Side-chain changes in a minibinder against a flavodoxin domain-containing protein

The target was a flavodoxin domain-containing protein from Lachnospiraceae. Its binding site comprised an exposed β-strand and the helices and loops on either side. A 94-residue minibinder paired its fourth strand with that strand and laid two helices against the adjoining surface. All structures and outcomes described here were predicted computationally, and none was tested by experiment.

Target sequence: MRKAIVYASVHHGNTEKLVKRIAEECQVDLIDAVKQSDADLSSYDMIGFASRIYFSKFHQSILEFAEKNLPVDKKIFLICTYGGSANYKTIEQILDKRHASVVGNHVKY

Starting binder sequence: GTRVRVRMEGPRRIRIRIEDPRGITIIIIRVRRRNDRNPRIVWAIEIDVRVRPRGARRFYRPSPEEAADIAAEAAQYPQVSASFRLAFQIVENQ

This is the structural model for those sequences.
């Protein structure tokens, strides 16, 4: 099983420190969504998205990366720091759109 | 010095207590299913931080930015990084 964590870490780099610790102890590739706008994710079985919640949403770099690069039918997980209420709607809509907009009879509702 | 304690509070909930001269930090890691009618996206690792500075009577919840900073700094401790690894393994095994 090949795994990736796509992360956005701006300003202080603290999300990057966290996911690097996870990667040292787990077999997972790290992809910096702030530095890489393009990636071929098709070989991964499981894809995670990590950022702090900014204005109740995942960081914009994560949202844009997912919109551009996410293949269909991948196992997805989220990692976020939580200091209040979290709103997952925007990232979940992007994930649903990718699933629903995929080839032919693979669309699920 | 610093004292770090970790406790499982259920199959998907990890509680971390960090005590140092600045006060007490509680980090709760929850692995939660994100449920809607779509089976594609399932799991979130939520990191909830509470802080009681030295001299304070109550815990407060920092902003999400402060929580990220605190969690990342805490990850330097082996018990904390192992807890994040465990949370990831829980998701991985779903």
């Amino acid at each position: 099983m090949r795994k990736a964590i796509v992360y956005a870490s701006v300003h202080h780099g603290n999300t990057e420190k966290l996911v690097k610790r996870i990667a040292e102890e787990c077999q997972v590739d790290l992809i910096d969504a702030v530095k890489q706008s393009d990636a071929d994710l098709s070989s991964y079985d499981m894809i995670g998205f990590a950022s702090r919640i900014y204005f109740s949403k995942f960081h914009q770099s994560i949202l844009e990366f997912a919109e551009k690069n996410l293949p269909v039918d991948k196992k997805i997980f989220l990692i976020c720091t939580y200091g209040g209420s979290a709103n997952y709607k925007t990232i979940e809509q992007i994930l649903d759109k990718r699933h629903a907009s995929v080839v032919g009879n693979h669309v699920k509702y | 010095g610093t004292r770090v304690r970790v406790r499982m509070e259920g199959p998907r909930r990890i509680r971390i207590r960090i005590e140092d001269p600045r006060g007490i930090t509680i980090i709760i890691i929850r692995v939660r299913r994100r449920n809607d009618r779509n089976p594609r996206i399932v799991w979130a690792i939520e990191i909830d931080v509470r802080v009681r500075p030295r001299g304070a009577r109550r815990f407060y919840r920092p902003s999400p930015e402060e929580a990220a900073d605190i969690a990342a700094e805490a990850a330097q401790y082996p018990q904390v990084s192992a807890s994040f690894r465990l949370a990831f393994q829980i998701v991985e095994n779903q």

Each design was made from the best binder available at that point, called the parent sequence, and was compared with it. All changes were in the binder.

The first design introduced R40Y in the fourth strand, where arginine only grazed the target's Asp73, Lys74, Ile76 and His99. Carrying R40Y, the modelled complex appeared more stable than that of the parent sequence. Tyr40 lay against target Leu70, Pro71, Val72, Ile76, Leu95 and His99 and hydrogen bonded to the Pro71 backbone. An aromatic ring probably suited this largely nonpolar pocket better than a flexible, charged side chain. The change was carried forward.

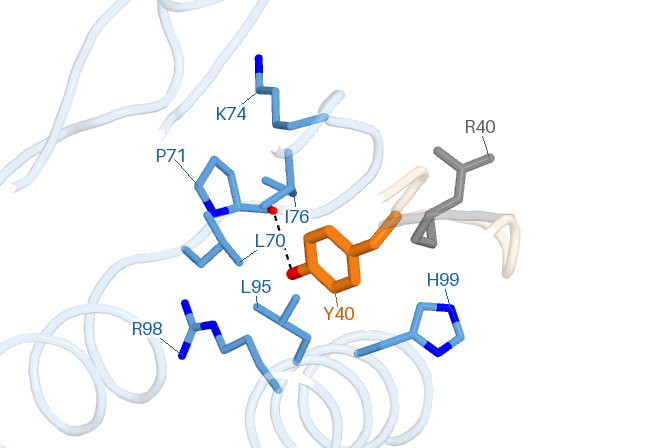
R40Y, with the old side chain in gray, the new one in orange and target residues, including Leu70, Pro71, Ile76 and Leu95, in blue. These views use one predicted model apiece and draw its polar contacts as dashes; the text follows the consensus of the predictions, so the two can differ.

E46S/A72I replaced Glu46, a strand residue hydrogen bonded to target Tyr88, and Ala72, which rested on target Lys17 and Leu18 from the binder's first helix. In silico, affinity declined sharply relative to the parent sequence. Ser46 scarcely reached Tyr88, while Ile72 added contact with target Asn14. The lost hydrogen bond, crowding between the helices, or both may have been responsible.

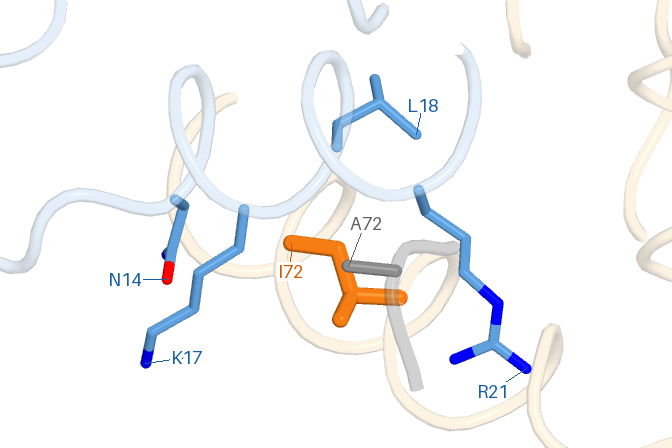
A72I beside target Asn14, Lys17, Leu18 and Arg21.

A44L/A72E altered the same helical alanine together with Ala44, a strand residue touching target Tyr88. The pair was predicted to weaken binding greatly. Leu44 additionally reached target Leu78, and Glu72 formed a salt bridge with target Arg21 but left Leu18. The new ion pair apparently could not offset the cost of larger side chains at these close contacts.

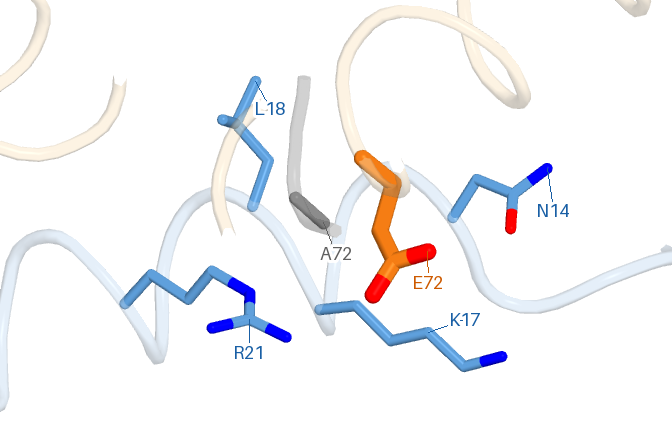
A72E with target Asn14, Lys17, Leu18 and Arg21.

A75R changed a first-helix alanine that lay against target Arg21 and hydrogen bonded to it through the backbone. With this change, the predicted complex appeared far less stable than that of the parent sequence. Arg75 preserved both interactions but brought its positive charge close to that of Arg21, making repulsion the likely cause.

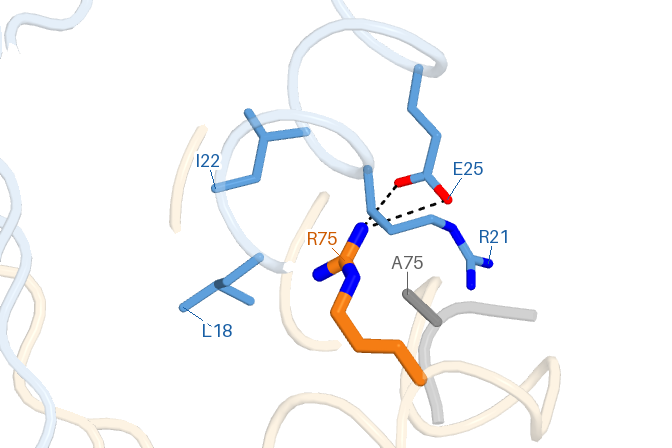
A75R among target Leu18, Arg21, Ile22 and Glu25.

D69L/Q94N replaced first-helix Asp69, which touched target Asn14 and formed a salt bridge with Lys17, and the terminal Gln94, which brushed target Lys75. Computed affinity improved over the parent sequence. Leu69 stayed on Asn14 without the salt bridge, Asn94 remained peripheral, and binder Arg61 and Glu65 gained contacts with target Tyr82 and Asn14, respectively. Leucine favors helices more than aspartate does, which may have helped, although neither change was tested alone. Both joined R40Y in the parent sequence.

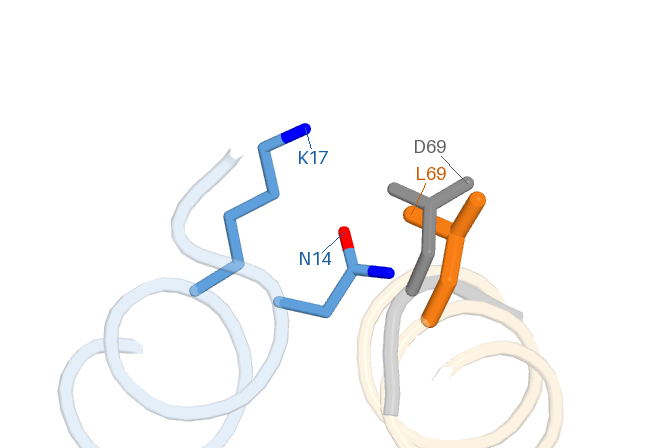
D69L next to target Asn14 and Lys17.

Y40R/R85N removed the tyrosine from its pocket around target Leu70 and Leu95 and replaced second-helix Arg85, the salt-bridge partner of target Glu25. These changes greatly weakened predicted binding. Arg40 still hydrogen bonded to target Pro71 but lost Leu70, Ile76 and Leu95, while Asn85 touched target Cys26 instead of Glu25. This agreed with the earlier preference for tyrosine, though the missing salt bridge may also have contributed.

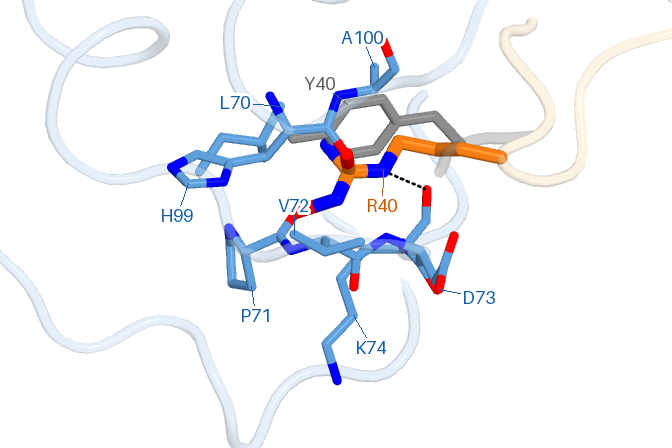
Y40R near target Leu70, Pro71, Val72 and His99.

R61L/F84M changed Arg61, a loop residue lying on target Tyr82, and Phe84, which met target Ile22 from the second helix. The modelled complex appeared about as stable as that of the parent sequence, which was retained. Leu61 made no lasting target contact, and Met84 settled against target Leu18. The loop contact seemed dispensable, and methionine may have been an adequate nonpolar substitute for the ring.

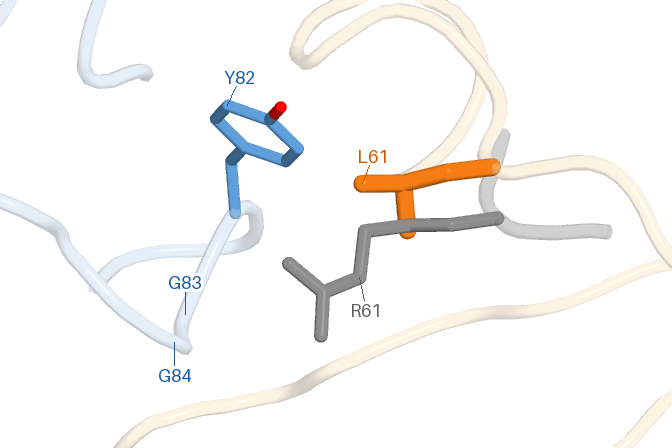
R61L with target Tyr82, Gly83 and Gly84.

E65N/A82K replaced first-helix Glu65, which contacted target Asn14 and formed a salt bridge with Arg52, and second-helix Ala82, which hardly reached target Glu25. In silico, affinity was on par with the parent sequence, and neither change was kept. Asn65 still touched Arg52 and added a side-chain hydrogen bond to Asn14, perhaps compensating for the lost ion pair. Lys82 remained at the margin.

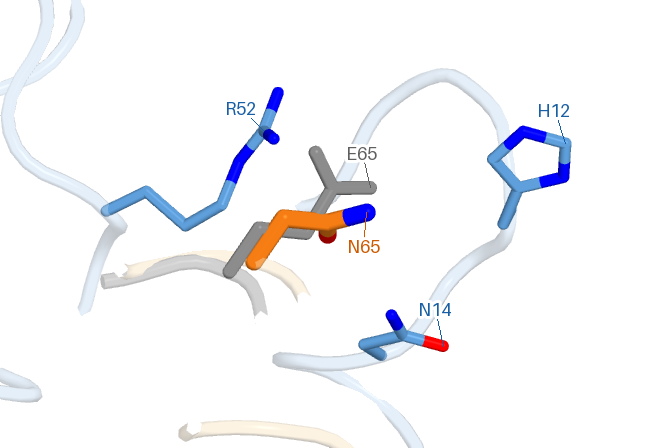
E65N alongside target His12, Asn14 and Arg52.

A72D/E92K changed the alanine on target Lys17 and Leu18, along with the binder's second-helix Glu92, which touched target Met1 and Met46, paired with Lys3 and made a backbone hydrogen bond to Lys75. The combination was predicted to weaken binding severely. Asp72 gained a salt bridge to target Arg21 but lost Leu18, and Lys92 lay against the like-charged Lys3. Either placement of charge could have been costly, and binder Tyr40 also lost part of its hold on the pocket.

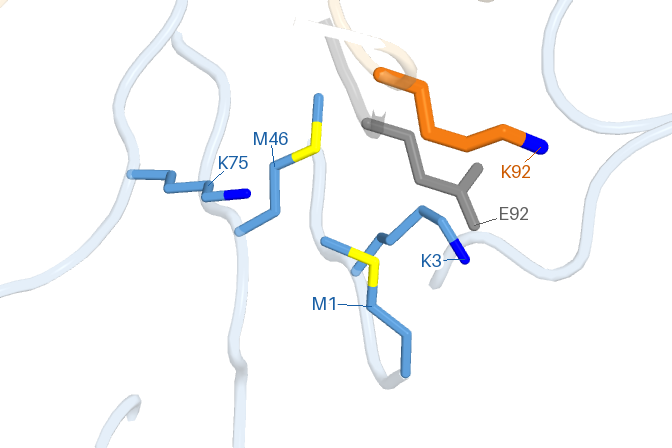
E92K among target Met1, Lys3, Met46 and Lys75.

R61W/Q76W replaced the loop arginine on target Tyr82 and a first-helix glutamine that skimmed target Arg21. Carrying both tryptophans, the computed complex appeared as stable as that of the parent sequence, which stayed in place. Trp61 touched target Gly83 and Trp76 leaned on Arg21, contacts that were probably too superficial to add much.

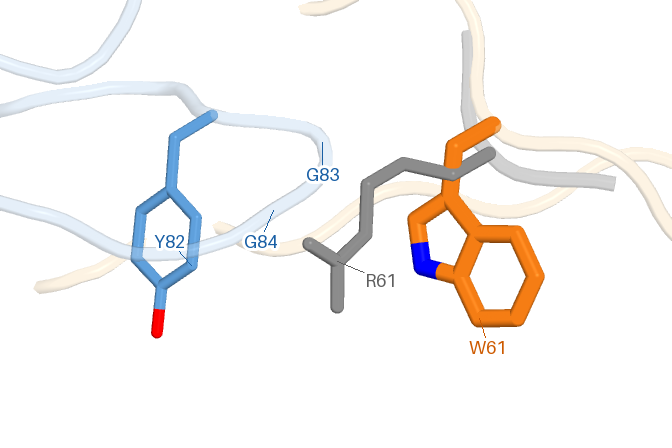
R61W beside target Tyr82, Gly83 and Gly84.

A72V/S81Y enlarged the alanine facing target Lys17 and Leu18 and a second-helix serine hydrogen bonded to target Glu25. Predicted affinity declined relative to the parent sequence. Val72 kept the same neighbors, and Tyr81 touched target Arg21 and Glu25, hydrogen bonding to the latter's backbone. Binder Phe88, however, exchanged target Ile5 and Ile22 for Lys3, suggesting that the added bulk disturbed nonpolar packing along the second helix.

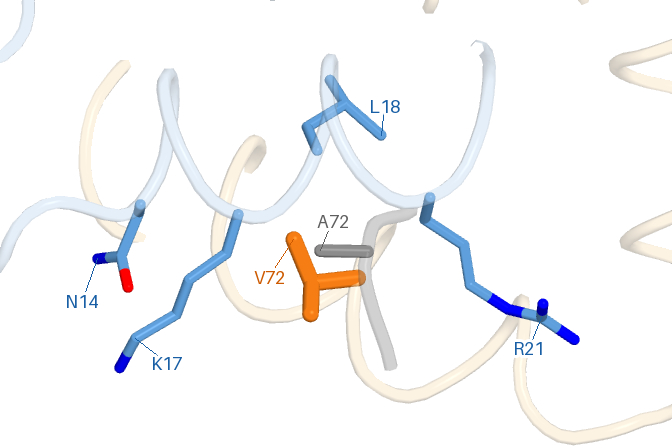
A72V near target Asn14, Lys17, Leu18 and Arg21.

S63N/A82R involved a loop serine without persistent target contact and the alanine at the fringe of target Glu25. The changes left predicted binding essentially unchanged and were not retained. Neither new side chain engaged the target more than its predecessor, which probably explained the result, although binder Arg37 gained a salt bridge to target Asp96 elsewhere.

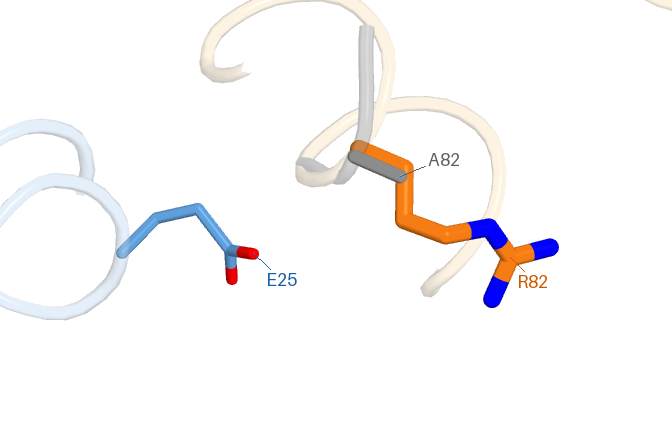
A82R and target Glu25.

E66M/E92Q replaced two binder glutamates: Glu66 of the first helix, which grazed target Asn14, and Glu92, the partner of target Lys3. The modelled complex appeared about as stable as that of the parent sequence, which was again kept. Met66 stayed peripheral, while Gln92 lost the salt bridge but preserved the contacts with target Met1, Met46 and Lys75. A negative charge therefore seemed unnecessary at this position.

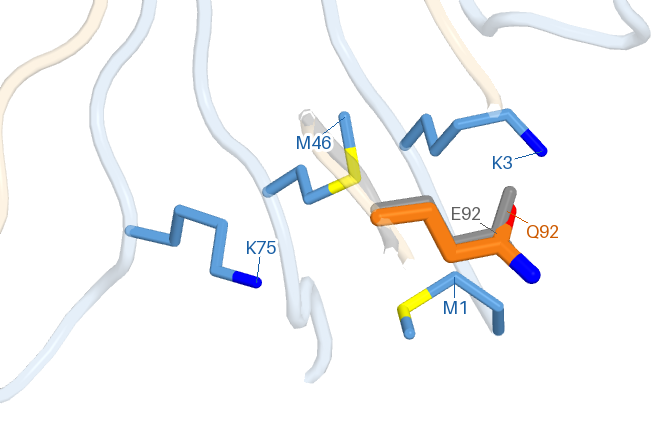
E92Q with target Met1, Lys3, Met46 and Lys75.

A44L/N94L changed the strand alanine against target Tyr88 and the terminal asparagine near target Lys75. In silico, affinity fell below that of the parent sequence. Leu94 hardly touched the target, whereas Leu44 met target Leu78 and Tyr88, and binder Glu46 no longer rested on that tyrosine. Crowding around Tyr88 was a plausible cause, although A44L was not tested alone.

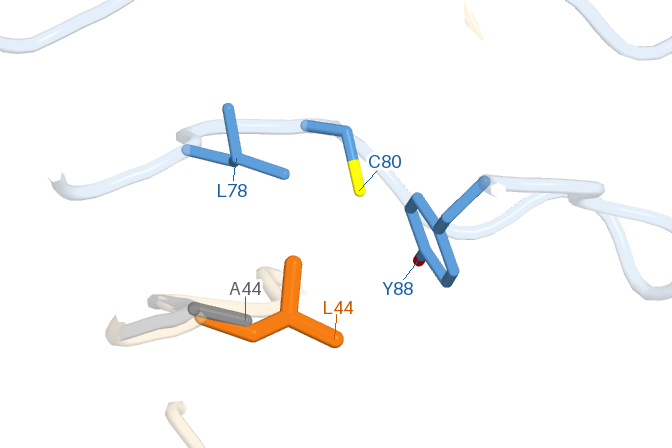
A44L next to target Leu78, Cys80 and Tyr88.

I41W/E92V replaced Ile41, whose backbone paired with target Ile76, and the binder glutamate contacting target Met1, Lys3, Met46 and Lys75. Together they greatly weakened predicted binding. Trp41 maintained the pairing and touched Lys75, while Val92 lost Met1 and the salt bridge. Binder Tyr40 also lost target Leu70 and its hydrogen bond to Pro71. A bulky neighbor may have unsettled that tyrosine, or the short, branched valine may have suited its helix poorly.

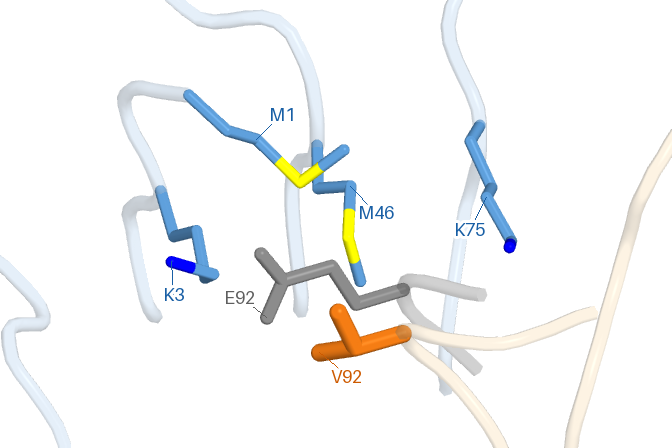
E92V beside target Met1, Lys3, Met46 and Lys75.

A75L altered the first-helix alanine resting on target Arg21. Carrying A75L, the predicted complex appeared as stable as that of the parent sequence, and the change was not adopted. Leu75 extended to target Ile22 and Glu25, but binder Ser81 lost its hydrogen bond to Glu25, so gains and losses may have cancelled. This tolerance suggested that charge, more than size, had disfavored arginine here.

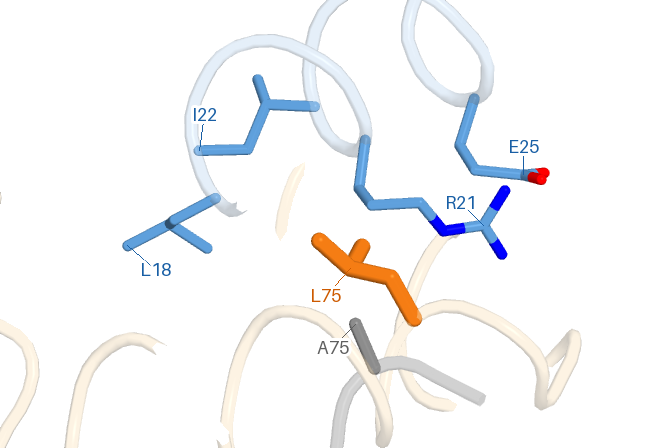
A75L with target Leu18, Arg21, Ile22 and Glu25.

L69K/S81N replaced the leucine on target Asn14 and the serine hydrogen bonded to target Glu25. Computed affinity declined relative to the parent sequence. Lys69 still touched Asn14, and Asn81 redirected its hydrogen bond to the backbone of target Arg21. A positive charge near target Lys17 may have been unfavorable, as may the altered bonding of the second helix.

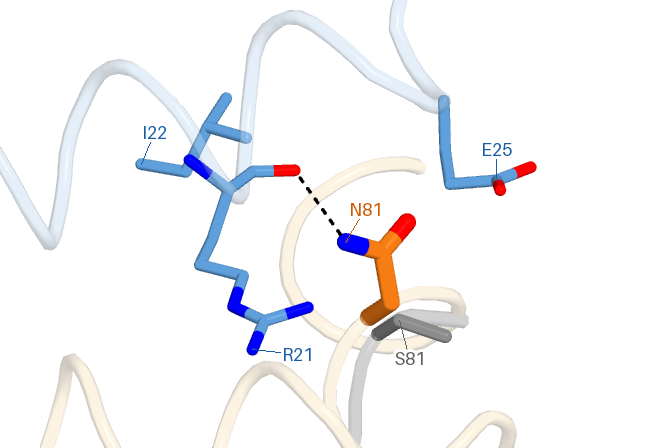
S81N alongside target Arg21, Ile22 and Glu25.

N38P/V91I changed Asn38, a loop residue with no stable target contact, and second-helix Val91, which lay against target Met46 and Lys75. The pair was predicted to strengthen binding. The Pro38 backbone hydrogen bonded to target His99, while binder Arg37 formed a salt bridge with target Asp96 and binder Pro39 met target Asp73. Ile91 kept the Met46 contact and a backbone hydrogen bond to Lys75. Proline may have stiffened the approach to the fourth strand, or isoleucine may have fitted Met46 better. Both changes were carried forward.

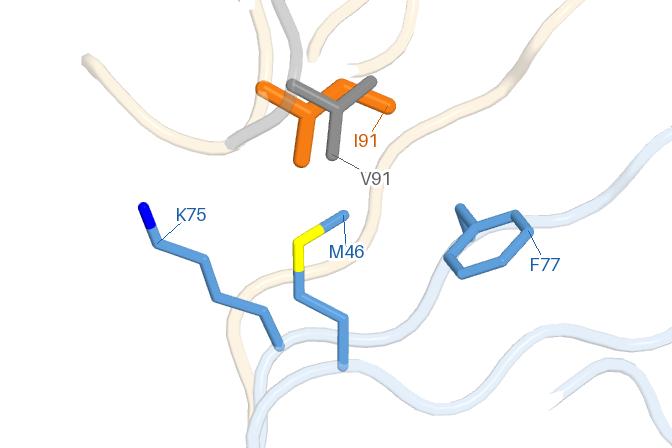
V91I near target Met46, Lys75 and Phe77.

V42F/I47S altered two fourth-strand residues: Val42, nestled against target Ile76, Leu78 and Leu95, and Ile47, whose backbone paired with target Cys80. In silico, affinity dropped far below that of the parent sequence. Phe42 left Leu78 and reached the target's own Ile91 and Glu92, and binder Arg37 lost target Asp96 and His99. Ser47 added a backbone hydrogen bond to target Tyr82. The ring may have been too large for its recess, and serine may have supported the strand less well than isoleucine.

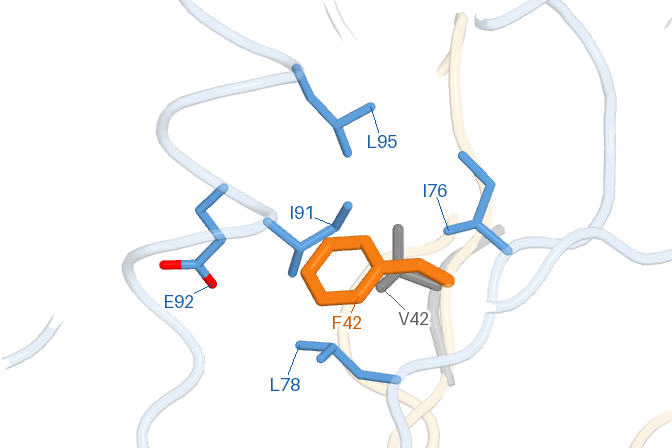
V42F among target Ile76, Leu78, Ile91, Glu92 and Leu95.

The best design overall carried N38P/R40Y/D69L/V91I/Q94N. It was predicted to bind far better than the starting sequence, and its interface was modelled with confidence.

Its sequence was: GTRVRVRMEGPRRIRIRIEDPRGITIIIIRVRRRNDRPPYIVWAIEIDVRVRPRGARRFYRPSPEEAALIAAEAAQYPQVSASFRLAFQIIENN

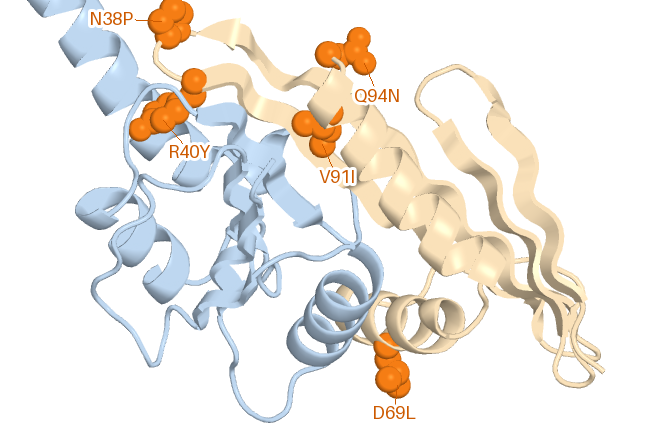
The whole final complex, with the target in pale blue, the binder in pale orange and side chains that differ from the start as orange spheres.

Taken together, the predictions favored a binder whose residues 41 to 47 paired, backbone to backbone, with the target from Lys74 to Cys80. The clearest side-chain preference was for tyrosine over arginine at binder position 40, where it offered both nonpolar packing and a hydrogen bond. The favored strand also had compact residues at 42 and 44, a glutamate at 46 reaching target Tyr88, and isoleucine at 47, with proline at 38 leading into it. These latter preferences came from paired changes and were less certain, as were most of those in the helices.

On the binder's helices, the predictions favored leucine at 69, alanine at 72, serine at 81 and arginine at 85 facing target Glu25, nonpolar residues at 84 and 91, and glutamate or glutamine at 92. Binder Phe88, never varied, occupied a broad patch including target Ile22, Val28 and Phe77. Binder positions 61, 63, 65, 66, 76 and 82 tolerated the changes tried. The features to avoid were a positive charge at 75, beside target Arg21, and probably also at 69 and 92, along with added bulk at 42, 44, 72 and 81. Every design that replaced Ala72 had weaker predicted binding, even when the new residue formed a salt bridge.